# A minibinder against NADH-dependent phenylglyoxylate dehydrogenase subunit gamma

The starting design is an 89-residue helical minibinder that rests mainly on loops of its target, NADH-dependent phenylglyoxylate dehydrogenase subunit gamma. However plausible they look, all structures and binding effects here are computed, not measured.

Target sequence: MFQVRFHGRGGQGVVTAAELLSIAAFKEGKHAQAFPSFGSERMGAPVVSYCRIANTEIRSREPVSQPDALVIQDPTLIHSVDLFAGLNGQGYVLINSQQTFEELGIDDFAAEFPDNHFRDVGASEIARKHIGRPLPNAALLGSLAAMSGEVSIAAVEQAISQKFPGQVGAANIAAAREAYDVAVG

Starting binder: PPRKVKIELLRKFLREKGIDATDKEVKDIARLLIDSGDMYMGVYIFTLALMSLGLSEDDALDVLRKFLKEAMGVPDEMIEKEVENWKKQ

Computed backbone of the complex, before any changes:
């Protein structure tokens, strides 16, 4: 079982990010489920969503209280929400930010984890470059694929193509690919 | 209104802006709002897809307003909130 918790704000595609990851897992022949913490999303308000990935059928839809990975789509949440609650001590953390871990105030905490398990990425900036808008979810999934290996970048690209039509899909794929390539080095 | 009527409304609004989209294009774009469980993402991708067909931002937002009102039955206050959210990005 690999459990992901997404933290962001309304308008940042937090629920869609979980859905895309679940589709990518299905493309890999895995079982997955994605669901929001709440049914209502308001612009700017904190939003949480979840994705579970497993090699066997998943029967629970309970909140992810002990995530294996955290995806933080808005770094302003670091100072107002207990984002790291229940995080696996060998888990992954991916933050949409161009600031350093020291600037974010989490450098000591990040140092307790394995190398390459904490990563910041300017996902909004990558999205603006390829899509013309700062929606970070596609780029963040590209980085997550590289960091965790739970899904391939090809599966992420296929999930995006399935959900977004035409040139919009292609632009989101390019954003995900760039973020992936940066993360693998 | 029925799904087919919603799709034809989008085709009509696109034609009013000079866009003669294919059946596939109209259906794919319309379903982004018809089948959406995430209004913010639905509006975001719908508007980008309209612009990729050659519409200006203003014309795409005009089509968005008409579709939300006439096809989806969204109240005017909520429509303007979605347009404002688009412009803030």
């Amino acid at each position: 079982m690999f459990q992901v918790r997404f933290h962001g704000r309304g308008g940042q595609g937090v629920v869609t990010a979980a859905e895309l990851l679940s589709i990518a897992a299905f493309k890999e022949g895995k079982h997955a489920q994605a669901f929001p913490s709440f049914g209502s999303e308001r612009m700017g308000a904190p939003v949480v969503s979840y994705c579970r990935i497993a090699n066997t059928e998943i029967r629970s839809r309970e909140p992810v209280s002990q995530p294996d990975a955290l995806v933080i789509q808005d770094p302003t949440l670091i100072h107002s929400v207990d984002l790291f609650a229940g995080l696996n001590g060998q888990g992954y953390v991916l933050i949409n930010s161009q600031q350093t871990f020291e600037e974010l105030g989490i450098d000591d905490f990040a140092a307790e984890f394995p190398d390459n398990h904490f990563r910041d990425v300017g996902a909004s900036e990558i999205a603006r470059k390829h899509i013309g808008r700062p929606l970070p979810n596609a780029a963040l999934l590209g980085s997550l694929a590289a960091m965790s290996g739970e899904v391939s970048i090809a599966a992420v690209e296929q999930a995006i193509s399935q959900k977004f039509p035409g040139q919009v899909g292609a632009a989101n794929i390019a954003a995900a690919r760039e973020a992936y390539d940066v993360a693998v080095g | 209104p029925p799904r087919k009527v919603k799709i034809e409304l989008l085709r009509k609004f696109l034609r009013e802006k000079g866009i003669d989209a294919t059946d596939k294009e109209v259906k794919d774009i319309a379903r982004l709002l018809i089948d959406s469980g995430d209004m913010y993402m639905g509006v975001y991708i719908f508007t980008l897809a309209l612009m990729s067909l050659g519409l200006s931002e203003d014309d795409a937002l005009d089509v968005l307003r008409k579709f939300l009102k006439e096809a989806m039955g969204v109240p005017d206050e909520m429509i303007e909130k979605e347009v404002e959210n688009w412009k803030k990005q």

Binder helix 3 supplies most of the interface. Its Tyr40 lies against target Gly11 and the Glu41–Met43 loop, while its Met41 reaches target Gly13, Thr16, Leu135 and Phe164. Further along, binder Tyr44, Ile45 and Leu48 together cover target Arg133, Leu135, Phe164 and Val168. Around this helix, binder Leu32 meets target Pro165, Asp38 hydrogen-bonds to target Thr16, and Asn85 and Trp86 touch target Met43 and Arg133, respectively. Below, residues belong to the binder unless marked as the target's.

## Helix 3 and its neighbouring helices

Checked in silico, Tyr40→Trp looks like a downgrade from the starting design. Tyrosine fits against target Gly11, Glu41, Arg42 and Met43 and hydrogen-bonds to the backbone of that methionine. With tryptophan, the binder has no reliable placement, so it is only a guess that the larger ring is too bulky. Tyr40 stays.

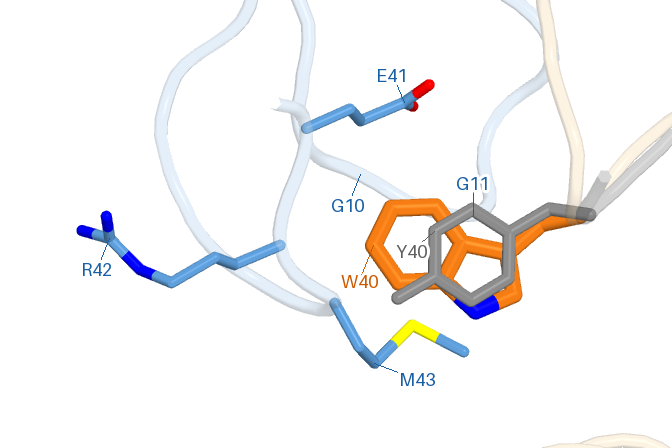
Tyr40→Trp, with the old side chain in gray, the new one in orange and target Gly10, Gly11, Glu41, Arg42 and Met43 in blue. Each close-up shows one of several predicted models, with close polar atoms joined by dashes; only those that persist from model to model count as bonds in the text.

With Glu82→Tyr, predicted binding goes up. Neither residue keeps a steady hold on the target from this helix 5 position, although Asp38 gains a contact with target Val15. The contacts don't really explain the improvement. This variant becomes the best design so far.

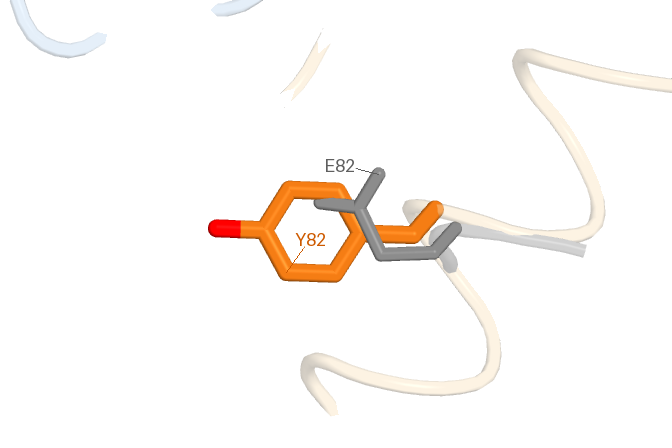
Glu82→Tyr, with no target residue near enough to draw.

Against the best design so far, Leu32→Tyr is predicted to be far worse. Leucine on helix 2 makes a nonpolar contact with target Pro165, whereas the tyrosine variant yields no trustworthy complex. A long, rigid ring with a polar tip may fit poorly against the proline, and Leu32 stays.

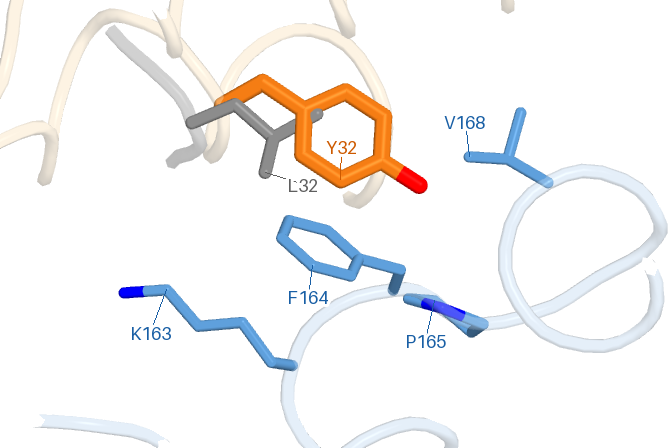
Leu32→Tyr beside target Lys163, Phe164, Pro165 and Val168.

As for Ala49→Leu, the binder ends up binding worse in the model. Alanine on helix 3 only grazes target Pro165 and Val168, and leucine presses against both. However, Leu32 loses its contact with that proline while Asp28 gains one, suggesting that the added bulk shifts helix 2. The mutation is dropped.

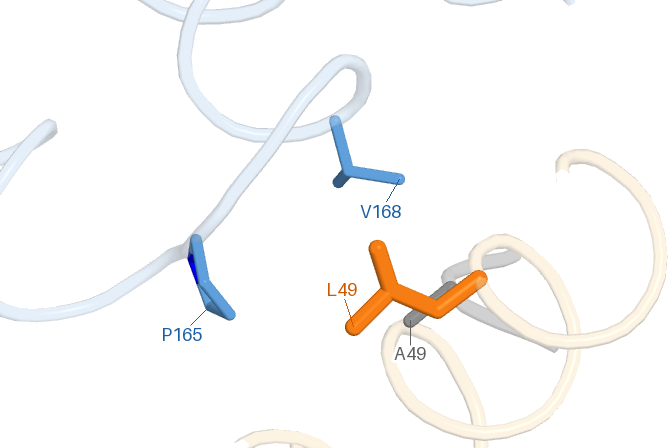
Ala49→Leu beside target Pro165 and Val168.

## Around the target's glycine-rich loop and Met43

In silico, Tyr40→Asp looks like a wash. In the best design so far, the ring touches target Gly11 and Met43. Aspartate gives up the methionine but stays against the glycine and hydrogen-bonds to its backbone, plausibly an even trade. Tyr40 is retained, though its ring appears dispensable.

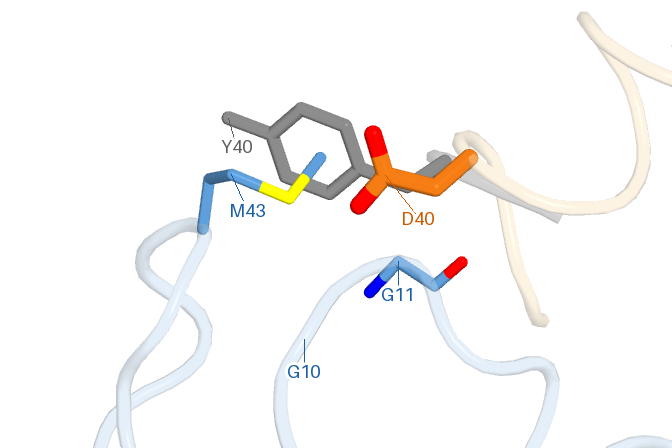
Tyr40→Asp near target Gly10, Gly11 and Met43.

With Met41→Tyr, predicted binding goes up sharply. Tyrosine keeps methionine's contacts with target Gly13, Thr16 and Leu135, leaves target Phe164, and adds target Gly11, Gln12 and Asn137, hydrogen-bonding to the asparagine. Glycines leave the backbone exposed, which probably suits a flat ring anchored by its hydroxyl.

The surroundings adjust too. Asp28, Leu32 and Asp38 pick up target Pro165, Phe164 and Gly10, respectively, while Asp38, Tyr40 and Leu48 let go of target Val15, Gly11 and Val168. Tyr41 is carried forward alongside Tyr82.

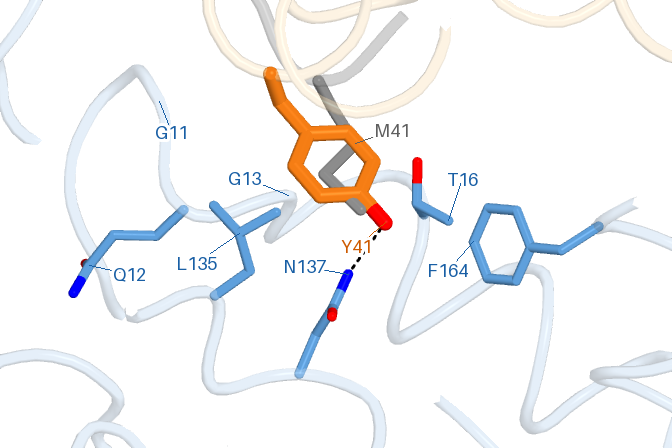
Met41→Tyr among target Gly11, Gln12, Gly13, Thr16, Leu135, Asn137 and Phe164.

Compared with that design, Asp38→Leu computes as far worse. This loop aspartate sits against target Gly10 and hydrogen-bonds to the backbone of target Gly11, while leucine finds no lasting contact. Met39 and Tyr40 gain contacts, but Tyr41, Ile45 and Gln89 lose some. The likely problem is that a hydrocarbon side chain cannot satisfy exposed backbone amides, and Asp38 stays.

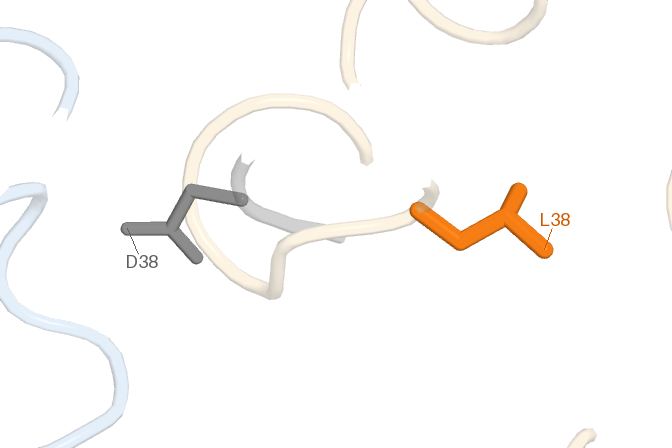
Asp38→Leu, with the old binder laid onto the new pose and no target residue near enough to draw.

As for Asn85→Leu, the binder is expected to bind less well. Both side chains reach from helix 5 to target Met43, and Gln89 even gains target Pro134, so the contacts leave the loss unexplained. Asn85 is kept.

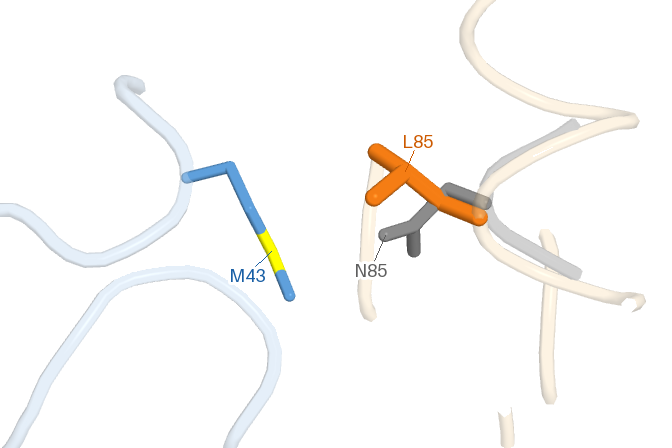
Asn85→Leu next to target Met43.

Checked computationally, Asp38→Glu looks about even with the best design so far. The longer side chain moves from target Gly10 and Gly11 to target Gly13 and Val15, hydrogen-bonding to the backbone of target Val15 and Thr16 and to that threonine's side chain. Met39 and Tyr40 also gain backbone hydrogen bonds with target Glu41. Either carboxylate seems able to serve this stretch, but the extra bonds bring no predicted advantage, and Asp38 remains.

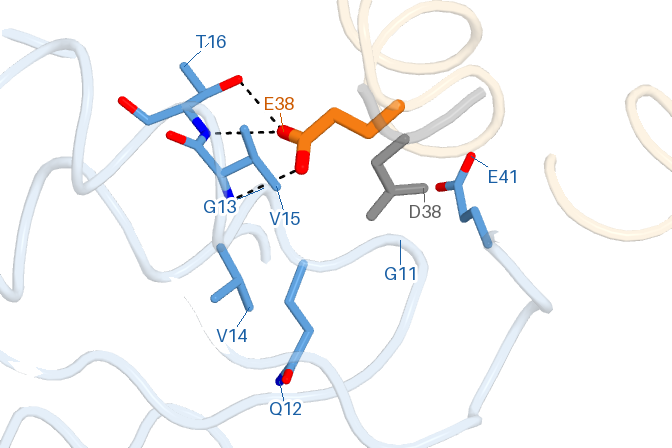
Asp38→Glu beside target Gly11 through Thr16 and target Glu41.

## Helix 3 along target Arg133, Leu135 and Asn137

With Leu48→Val, modelled binding goes down. Leucine leans on target Arg133, whereas the shorter valine only brushes target Ile131, Arg133 and Val168. Tyr41 also loses target Gln12 and Ile45 loses target Leu135, though Gln89 gains a backbone hydrogen bond with target Arg128. Reach probably matters here, and Leu48 stays.

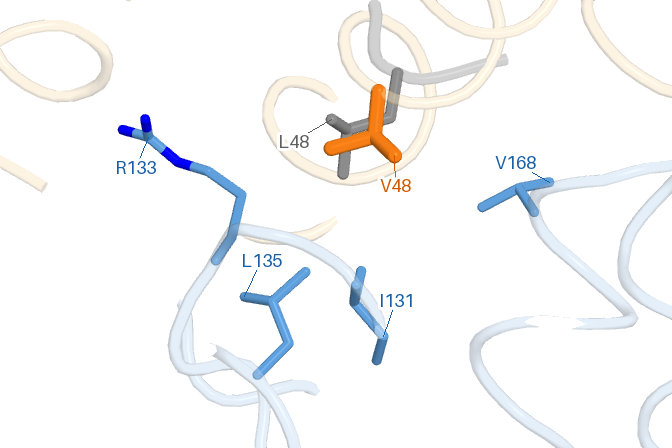
Leu48→Val near target Ile131, Arg133, Leu135 and Val168.

Set against the best design so far, Tyr44→Thr is predicted to be better. Tyrosine touches only target Leu135 at this point, while threonine meets both that leucine and target Arg133. Gln89 gains target Pro134, and Ile45 loses target Leu135. The smaller side chain may let this target loop settle more comfortably against the binder. Thr44 is carried forward.

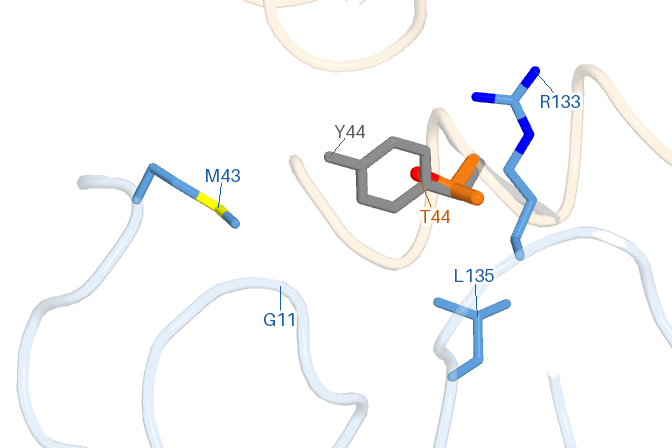
Tyr44→Thr near target Gly11, Met43, Arg133 and Leu135.

As for Tyr41→Gly, the binder ends up with far weaker predicted binding. The ring's packing and its hydrogen bond to target Asn137 vanish, leaving only glancing contact with target Gly11 and Leu135. Asp38 also loses its grip on target Gly10 and Gly11, so the tyrosine may help seat the neighbouring binder loop. New contacts from Tyr40, Ile45 and Ser52 apparently cannot compensate, and the mutation is dropped.

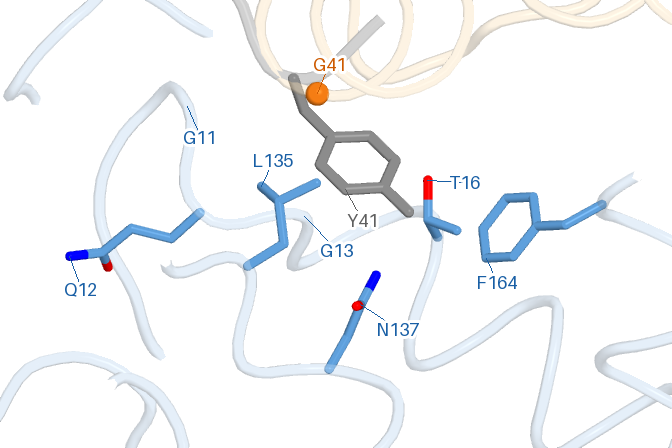
Tyr41→Gly among target Gly11, Gly13, Thr16, Leu135 and Asn137.

In silico, Tyr41→Gln looks like a downgrade. Glutamine hydrogen-bonds to target Thr16 and Asn137 and still touches target Gly13, but it misses target Gly11 and Leu135. Asp38 and Tyr40 also lose target Gly10 and Arg42, respectively. Reaching the asparagine seems insufficient without the ring's broad surface, and Tyr41 stays.

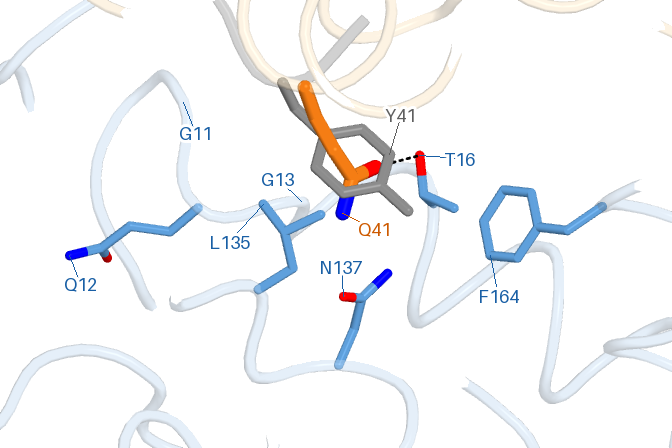
Tyr41→Gln among target Gly11, Gly13, Thr16, Leu135 and Asn137.

## The rim at target Val168 and Arg133

With Ala49→Gly, predicted binding stays about level. Both residues merely skim target Val168, although Trp86 loses its backbone hydrogen bond with target Arg133. Taken with the leucine variant, this suggests that being small matters more here than making contact. Ala49 is retained.

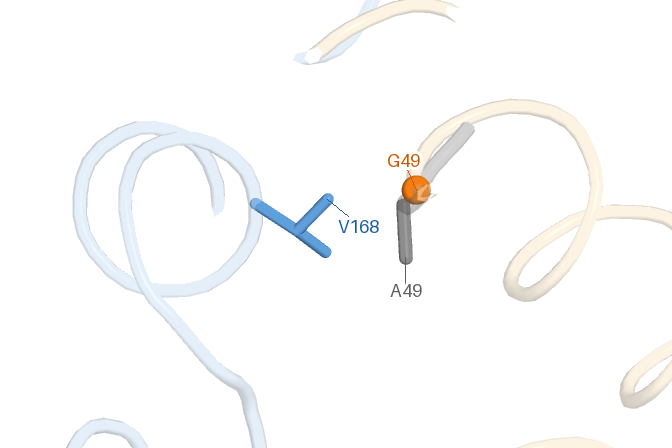
Ala49→Gly next to target Val168.

Relative to the best design so far, Trp86→Phe computes as roughly equivalent. Either ring lies against target Arg133, and the backbone hydrogen bond persists, so the smaller aromatic seems sufficient. Glu57 gains a salt bridge to the same arginine without evident benefit. Trp86 stays.

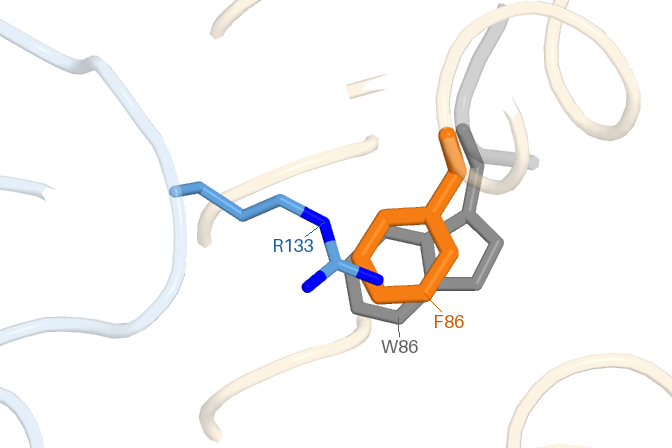
Trp86→Phe next to target Arg133.

## The interface as a whole

The best design overall carries Met41→Tyr + Tyr44→Thr + Glu82→Tyr. Its interface is modelled with confidence, and it is predicted to bind far better than the start.

Final binder: PPRKVKIELLRKFLREKGIDATDKEVKDIARLLIDSGDMYYGVTIFTLALMSLGLSEDDALDVLRKFLKEAMGVPDEMIEKYVENWKKQ

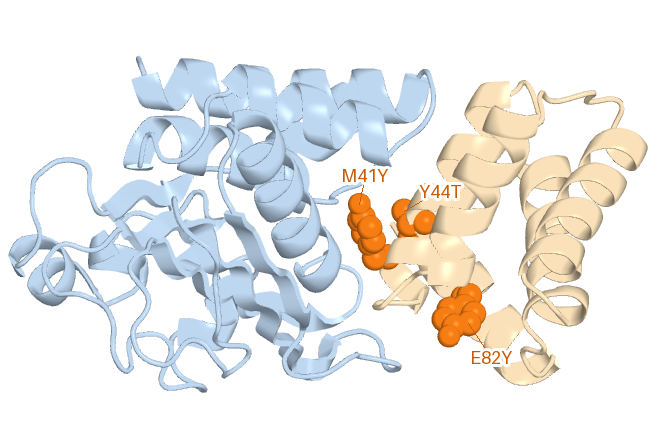
The whole final complex, with the target in pale blue, the binder in pale orange and the side chains that differ from the start as orange spheres.

The predictions favor, above all, a tyrosine at binder position 41 that lies along the target's glycine-rich loop and hydrogen-bonds to target Asn137. They also favor a carboxylate at 38, either Asp or Glu, to meet the nearby target backbone. Leu32 and Ile45 supply nonpolar contact around target Phe164, while target Arg133 is best served by a compact threonine at 44, leucine at 48 and either Trp or Phe at 86. Position 40 accepts Tyr or Asp, and 49 accepts Ala or Gly. Tyr82 and Asn85 are preferred for reasons the contacts don't reveal.

The changes to avoid are extra bulk at 32, 40 or 49, leucine at 38 or 85, and shorter side chains at 41 or 48.